# Shaping a minibinder for an AsnC family regulator

A tyrosine on one helix marks this site on an AsnC family transcriptional regulator from Actinomycetes. Alongside the helix runs a strand, which leads into a loop bearing a methionine and an arginine. All structures and outcomes here are computer predictions, not measurements of binding.

Target: MQIDNLDARILLALDADPDAGVLTLSRVLGISRNTIGARMRRMTPALAAPSSRVRPEALGHPMLAFVAMTLRQPDRSRAFAALRAIPNVLEIHATTGDFDIIVRVAARDTDDLYRVTNQLLEIHGVERTNTMISMRCETEYRTRPLIGGLATRAE

Starting binder: FEEFLEEIKKEGISESEFLRKFRKFMRDLNRALNSSSGSKDSKKEIERAFRLMSEMIKLYKERFQ

A model of the two together, with the target as the first chain:
């Protein structure tokens, strides 16, 4: 499942006009509506759900932290299940290095972060945590530069 | 913990000095969280540190954003 040149051009056109339908995209790109429709359906597995575009601050959770975690024992499946149950946990990564897990946490404020930190420490098998506060988001998650590279390259 | 707030309130502190002191504050807080015995005094100290963290973040945003 890979995004190709035409897929990338469709995605960039949607960035420019998020409300564009198949007819509008067909006109802008010079590609038949049937081709556009087929490509958009084919791309669905490569796209995150629309909810992934919502910024946490719009949900009243403007405080961002990353929490690294170590486990006493390597039974990660139980820890991952517990982590998924915490709404403040936006991302969960199994990592290498000095920590077993890193999570991205959104919180309402420092009191809420304290509550979440306690929840993390109470998870069965968690040995310790290391909380890192994002003081400033210099660049938000994005894939547009990679998409742009695909859209301008000849195949 | 409160010593960190007094140090960062000083006039003329650079952004890099602010962040260096805040990183030390966070290291101390993380250490306290990981060694907490659940005692009343330990919990109160940690709760106070989180309130101080709120003040430090507010000051950072006012000065450097």
């Amino acid at each position: 499942m890979q995004i190709d040149n035409l897929d990338a051009r469709i995605l960039l056109a949607l960035d420019a006009d998020p409300d564009a339908g198949v007819l509008t995209l067909s006109r802008v790109l010079g590609i038949s509506r049937n081709t556009i429709g087929a490509r958009m359906r084919r791309m669905t597995p490569a796209l995150a759900a629309p909810s992934s575009r919502v910024r946490p601050e719009a949900l009243g959770h403007p405080m961002l932290a990353f929490v690294a975690m170590t486990l006493r024992q390597p039974d990660r499946s139980r820890a991952f299940a517990a982590l998924r149950a915490i709404p403040n946990v936006l991302e969960i990564h199994a990592t290498t290095g000095d920590f077993d897990i890193i999570v991205r946490v959104a919180a309402r404020d420092t009191d809420d972060l304290y509550r979440v930190t306690n929840q993390l420490l109470e998870i069965h098998g968690v040995e310790r945590t290391n909380t890192m506060i994002s003081m400033r988001c210099e660049t938000e998650y994005r894939t547009r530069p990679l998409i742009g590279g695909l859209a301008t390259r000849a195949e | 913990f409160e010593e960190f707030l007094e140090e960062i309130k000083k006039e003329g502190i650079s952004e890099s000095e602010f962040l260096r002191k805040f990183r030390k504050f966070m290291r101390d807080l993380n250490r306290a969280l990981n060694s907490s015995s659940g005692s009343k005094d330990s919990k109160k100290e940690i709760e106070r540190a989180f309130r101080l963290m709120s003040e430090m973040i507010k000051l950072y945003k006012e000065r450097f954003q």

The 65-residue binder meets the site with its second and third helices. On helix 2, E15 forms a salt bridge with target R136, L19 and F22 touch target M135, and M26, N30 and N34 follow the strand. On helix 3, I46, E47 and F50 gather around the tyrosine, target Y114. Mutations always refer to the binder, and residues numbered above 100 always belong to the target.

## L19→F/L33→R/N34→K/E47→D

What do positive charges on helix 2 do? The variant ranks lower than the start. R33 hydrogen-bonds to T117 and N118, and D47 to Y114, while F19 still touches M135. However, K34 loses the bond to the T129 backbone and sits near the positive R128, where repulsion may offset the gains.

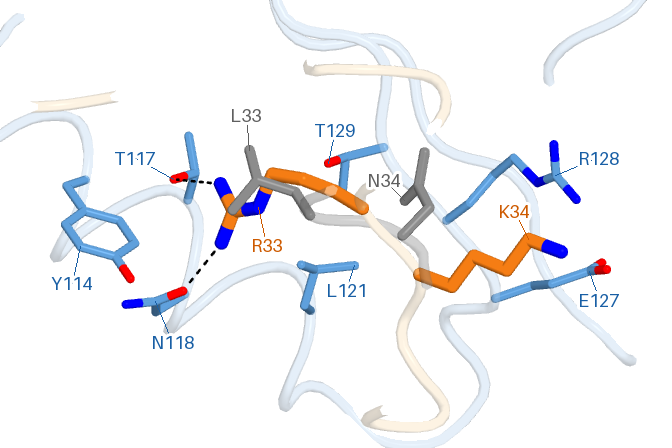
L33→R and N34→K near target T117, N118 and R128, with old side chains gray, new ones orange and target residues blue. Here and below, any dashes link polar atoms that lie close in one sampled model; the text follows the consensus of the predictions, so the two can differ.

## F22→Y/I46→M/E47→L/M53→Y

How do tyrosines fare at 22 and 53? This set is predicted to be very harmful, and no reliable binding arrangement emerges. F22 lay against M135, and M53 against T110 and I133. Hydroxyl-bearing rings may fit these largely nonpolar spots poorly, though the mutations beside Y114 could also matter.

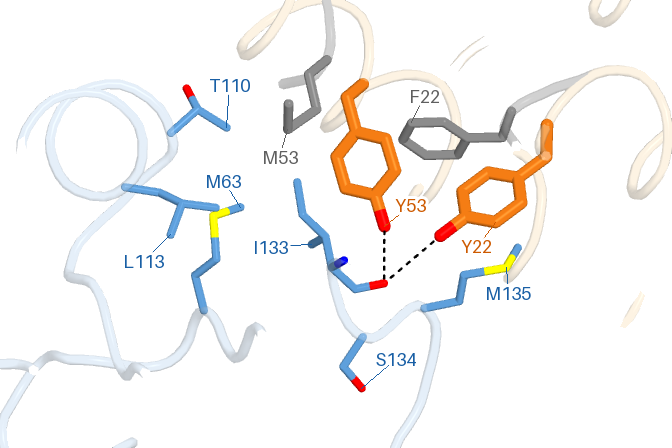
M53→Y and F22→Y with target T110, I133 and M135.

## E15→Y/L33→P/Y60→H/Q65→E

What happens with a proline in helix 2? The variant ranks far lower, its placement uncertain. Proline may distort the helix where L33 met T117, and the residues that bonded to R136, E15 and Y60, are both replaced.

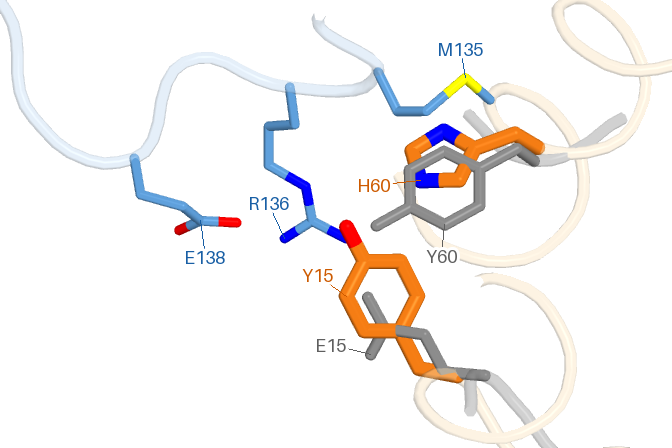
Y60→H and E15→Y beside target M135 and R136.

## M26→R/N34→L/E47→R/Y60→M

How does the strand respond to swapped polarity? The mutations are predicted to be very harmful, leaving no dependable complex. R26 puts a charge where methionine covered T131 and I133, and leucine's side chain cannot make N34's bond to the T129 backbone. Either could contribute.

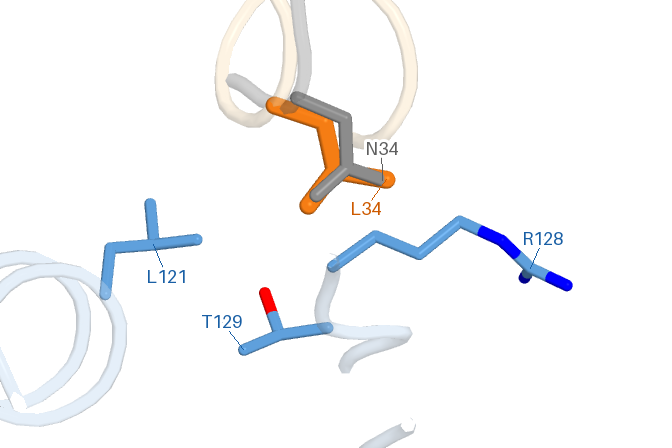
N34→L near target R128 and T129, with the variant overlaid on the earlier design's pose.

## I8→L/I13→K/M53→I/S54→D

What do isoleucine and aspartate do opposite T110? The variant ranks much lower. Both touch T110, but the shorter, branched I53 misses I133. M26 also loses T131 and L33 loses T117, suggesting a loosened fit. Positions 8 and 13 have no lasting target contact.

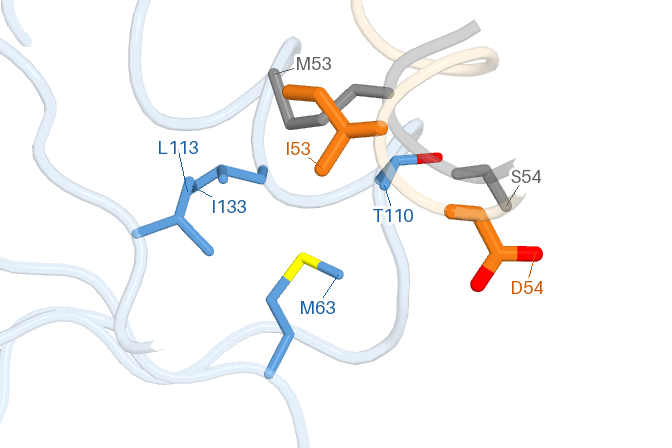
M53→I and S54→D with target T110, L113 and I133.

## N30→L/F50→W/I57→M/Y60→F

Does a more hydrophobic face suit the site? This one is predicted to be very harmful. W50 keeps the ring's neighbors and M57 adds I133, but L30 gives up hydrogen bonds to N130 and the T131 backbone, and F60 loses its bond to R136. The added packing apparently cannot replace those polar links.

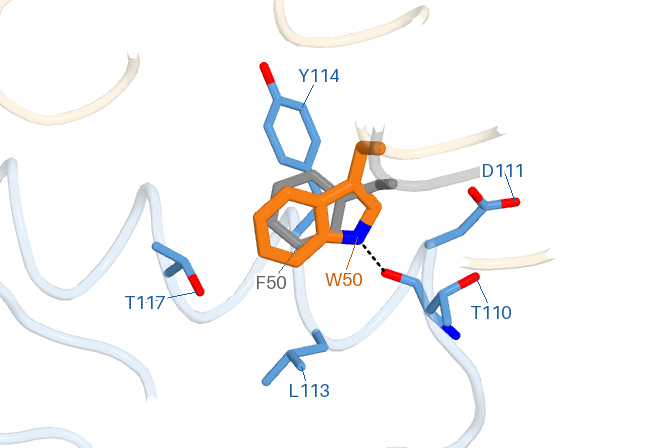
F50→W among target T110, L113 and Y114.

## S42→F/E47→K/F50→Y/I57→L

What does a hydroxyl on ring 50 bring? The combination ranks lower. Y50 hydrogen-bonds to T117 but stops packing against T110. K47 and L57 keep their predecessors' partners and F42 stays off the target, so the contacts offer no clear cause.

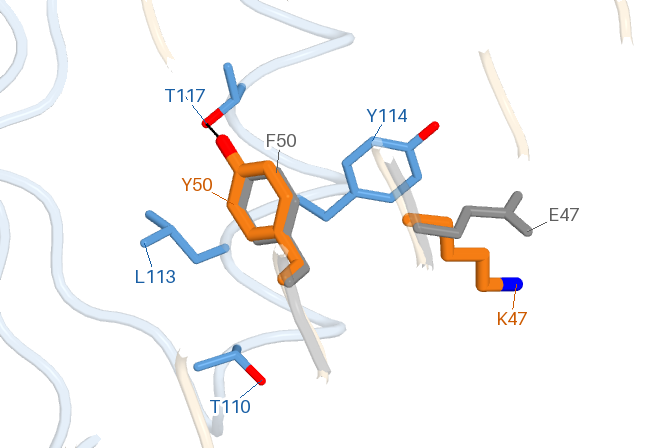
F50→Y and E47→K beside target T110, Y114 and T117.

## K43→R/I46→L/F50→L/S54→T

How do these substitutions along helix 3 add up? They are predicted to be very harmful, with no trustworthy docking. F50 spanned T110, L113 and Y114, a patch that the smaller leucine may underfill.

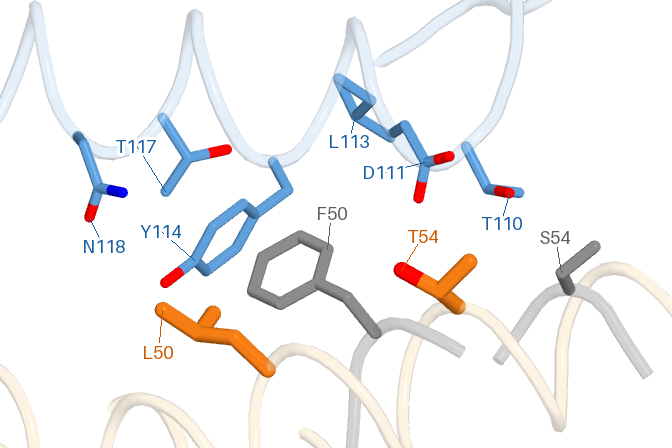
F50→L and S54→T facing target T110, L113 and Y114.

## E15→H/N34→Q/E47→L/S54→L

What comes of longer side chains at 34 and 54? The variant ranks far lower and finds no convincing position. Glutamine may overreach the T129 backbone, leucine may crowd T110, and H15 lacks the negative charge that paired with R136.

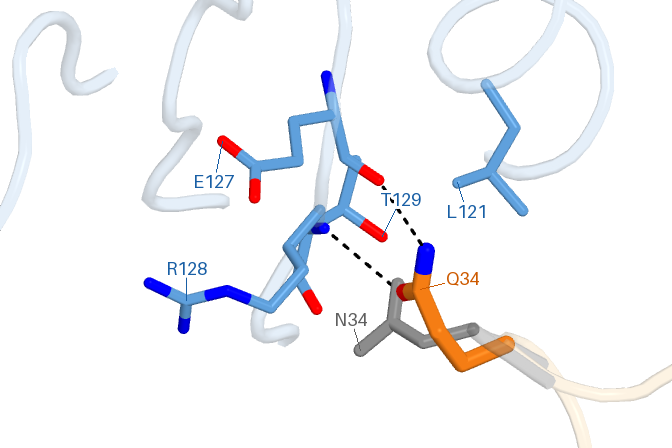
N34→Q near target R128 and T129.

## N30→R/F50→L/Y60→W/F64→L

Can arginine take over at the strand? This set is predicted to be very harmful, and the complex is unresolved. Arginine is much longer than the asparagine that bonded to N130 and T131. Position 50 also loses its ring and Y60 its hydroxyl, so the blame cannot be assigned.

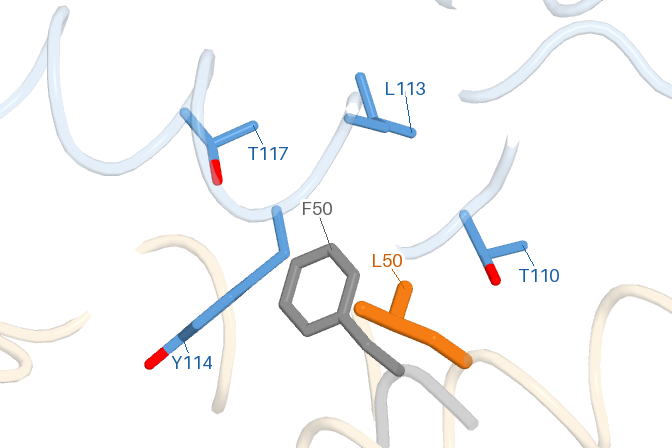
F50→L with target T110, L113 and Y114.

## F22→Y/N30→G/N34→S/E47→K

What if both strand-facing asparagines shrink? The variant ranks much lower, without a credible placement. Glycine has no side chain to bond with N130 or T131 and tends to weaken helices, which may loosen the hold on the strand.

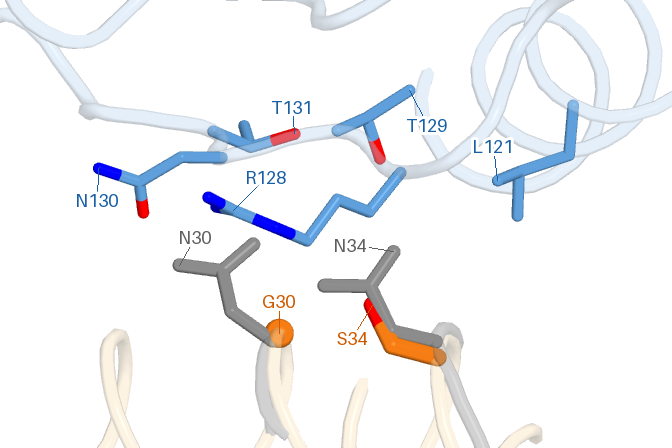
N34→S and N30→G along target T129, N130 and T131, with the variant superimposed on the earlier design's pose.

## F22→S/L33→M/E47→K/S54→G

How does trimming two side chains while lengthening others work out? The variant is predicted to be helpful and becomes the running best, with all four mutations carried forward. M33 keeps T117 and extends to L121, while K47 still lies along Y114. S22 and G54 only graze the target, but F18 now meets M135 and F50 meets T117. Although F50 loses its bond to T110, the smaller residues may let the helices settle more favorably.

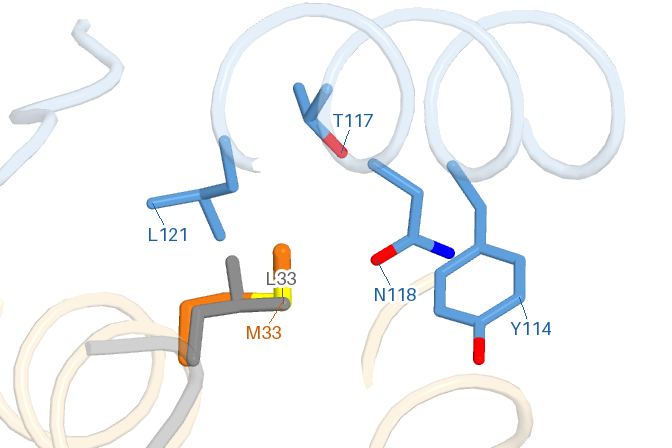
L33→M near target T117 and L121.

## N30→D/K43→Q/K47→E/M53→Q

Can aspartate stand in for asparagine? This variant ranks far below the new running best. D30 keeps the T131 backbone bond but loses the one to N130, perhaps because its side chain can only accept hydrogen bonds. Q53 brings a polar group against I133, Q43 loses a bond to Y114, and binder R51 loses its salt bridge with D111.

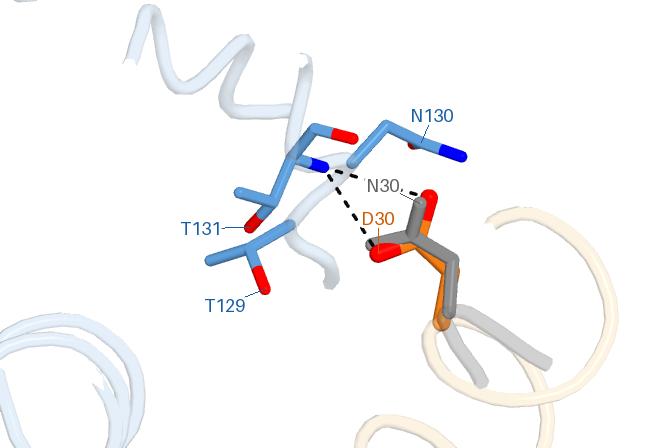
N30→D beside target N130 and T131.

## E15→K/N30→K/K43→R/K61→L

What do lysines at 15 and 30 do? The set is predicted to be very harmful, with no well-defined complex. K15 reverses the charge that paired with R136, and K30 replaces a compact amide bonded to the strand with a long, charged chain.

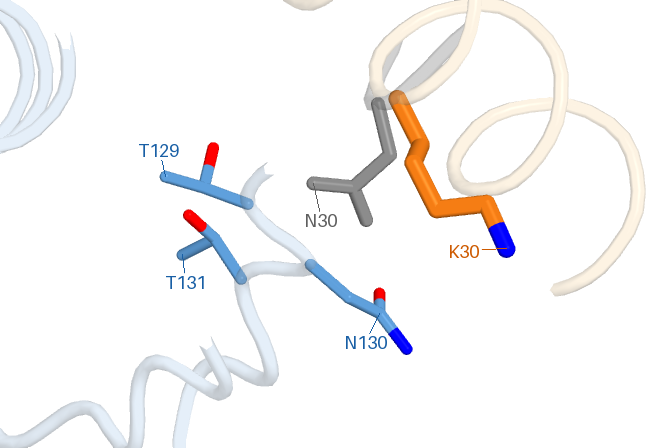
N30→K with target T129, N130 and T131.

## F18→M/N34→S/F50→Y/M56→Y

What follows from rearranging the aromatic rings? The variant ranks lower. Y50 bonds to T117, S34 preserves the T129 backbone bond and Y56 still touches M135. Yet M18 leaves M135 and M53 leaves I133, so thinner nonpolar packing may be the cost.

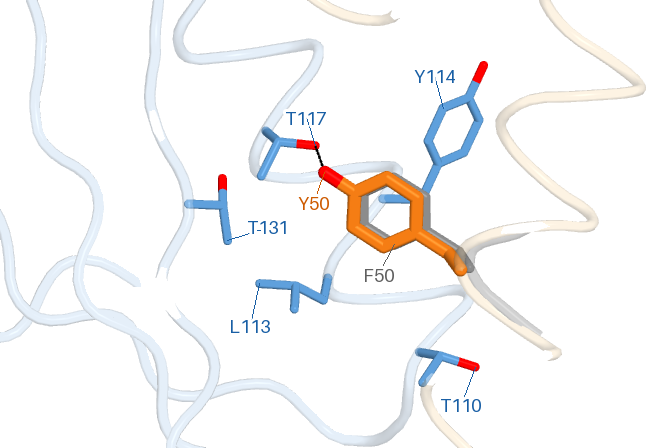
F50→Y among target L113, Y114 and T117.

## R20→E/F50→Y/R51→K/Q65→L

How does Y50 pair with a neighboring lysine? These mutations are predicted to be harmless, ranking about level, and are not kept. Y50 bonds to T117 and T110, K51 maintains the D111 salt bridge, and L65 still touches R136. Lost packing of F18 on M135 and Y60 on R136 may cancel any gain.

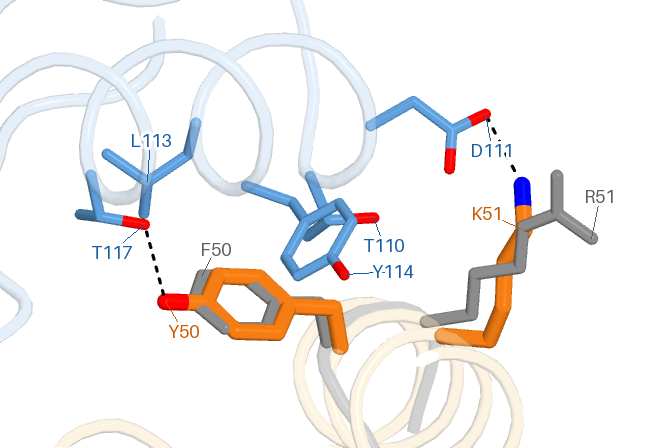
F50→Y and R51→K opposite target T110, D111 and T117.

## F18→I/L19→A/I46→V/K61→P

What is the effect of smaller residues around M135? The combination is predicted to be harmful. V46 still reaches Y114, but I18 hardly brushes M135 and A19 loses it. Binder F64 also loses its backbone bond to R136, possibly because P61 disturbs the end of helix 3.

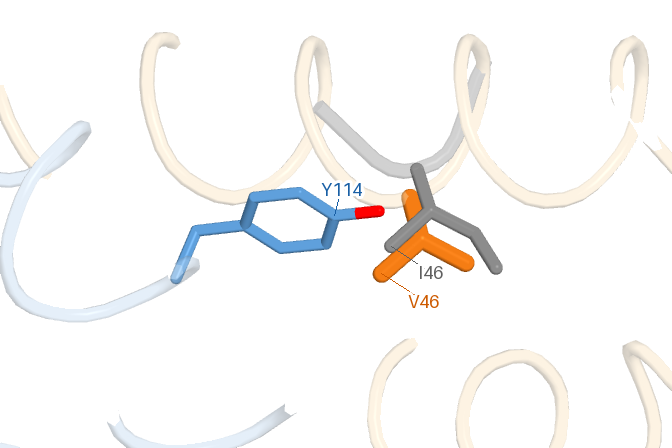
I46→V next to target Y114.

## N30→T/M53→G/F64→W/Q65→E

How do threonine and glycine serve at 30 and 53? The variant ranks far lower. T30 touches N130 without either of asparagine's hydrogen bonds, and G53 leaves I133 altogether. W64 keeps the backbone bond to R136, so the losses along the strand are the likelier cause.

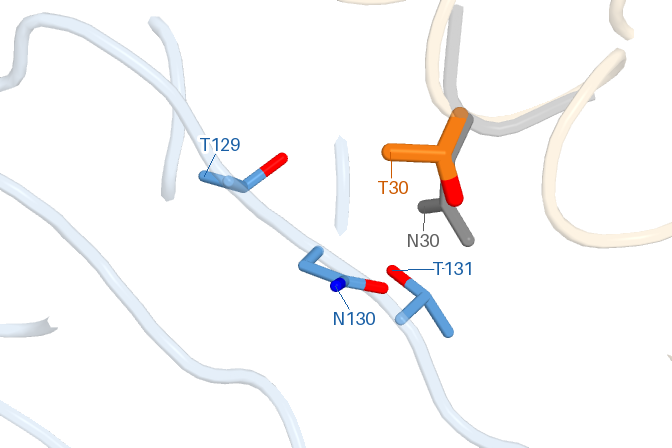
N30→T with target N130 and T131.

## R27→D/F50→Y/R51→K/L52→I

What do Y50 and K51 do in different company? The variant ranks higher, and all four mutations are kept. Y50 bonds to T117 while packing against L113 and Y114, and K51 pairs with D111. M33 gains Y114 and M53 gains L113. The same pair at 50 and 51 was neutral earlier, so its companions seem to matter. D27 and I52 make no lasting target contact, and any effect they have is presumably indirect.

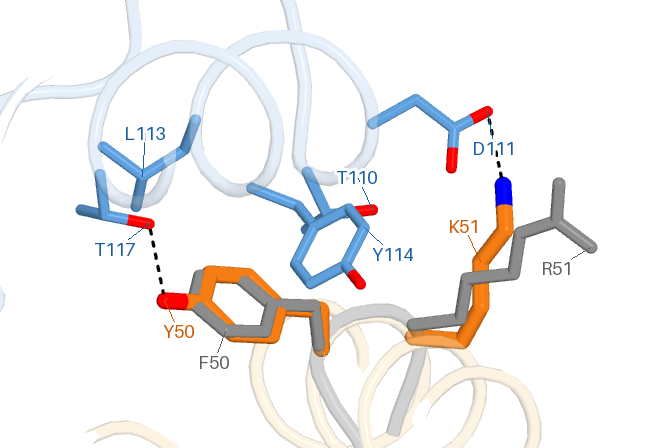
F50→Y and R51→K near target D111, Y114 and T117.

## The resulting design

That variant is the overall best. It ranks above the start, has a confidently predicted interface, and carries F22→S/R27→D/L33→M/E47→K/F50→Y/R51→K/L52→I/S54→G.

Final binder: FEEFLEEIKKEGISESEFLRKSRKFMDDLNRAMNSSSGSKDSKKEIKRAYKIMGEMIKLYKERFQ

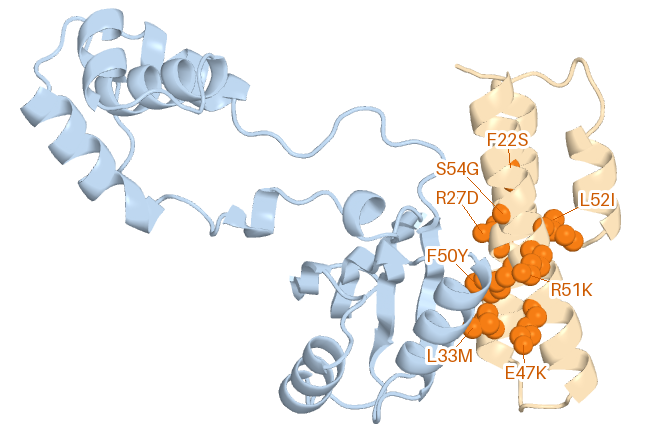
The final complex, with the target pale blue, the binder pale orange and side chains that differ from the start as orange spheres.

## What the target wants

Along the target strand, the predictions favor compact amides on the binder: N30 for N130 and the T131 backbone, and N34 for the T129 backbone. Nonpolar M26 and M53 cover I133. Every variant replacing N30 or M53 ranks far lower, though each carries other mutations too.

On the target helix, they favor an aromatic ring at binder position 50 against L113 and Y114, with tyrosine's bond to T117 an option whose value depends on context. M33 reaches L121, I46 and K47 flank Y114, and a positive charge at 51 meets D111. At the target loop, binder F18, L19, M56 and Y60 supply nonpolar cover for M135, with Y60 also against R136.

The predictions argue against combinations that put positive charge near R128 or R136, proline in the contacting helices, leucine at 50, anything larger than serine at 54, or less cover on I133 and M135.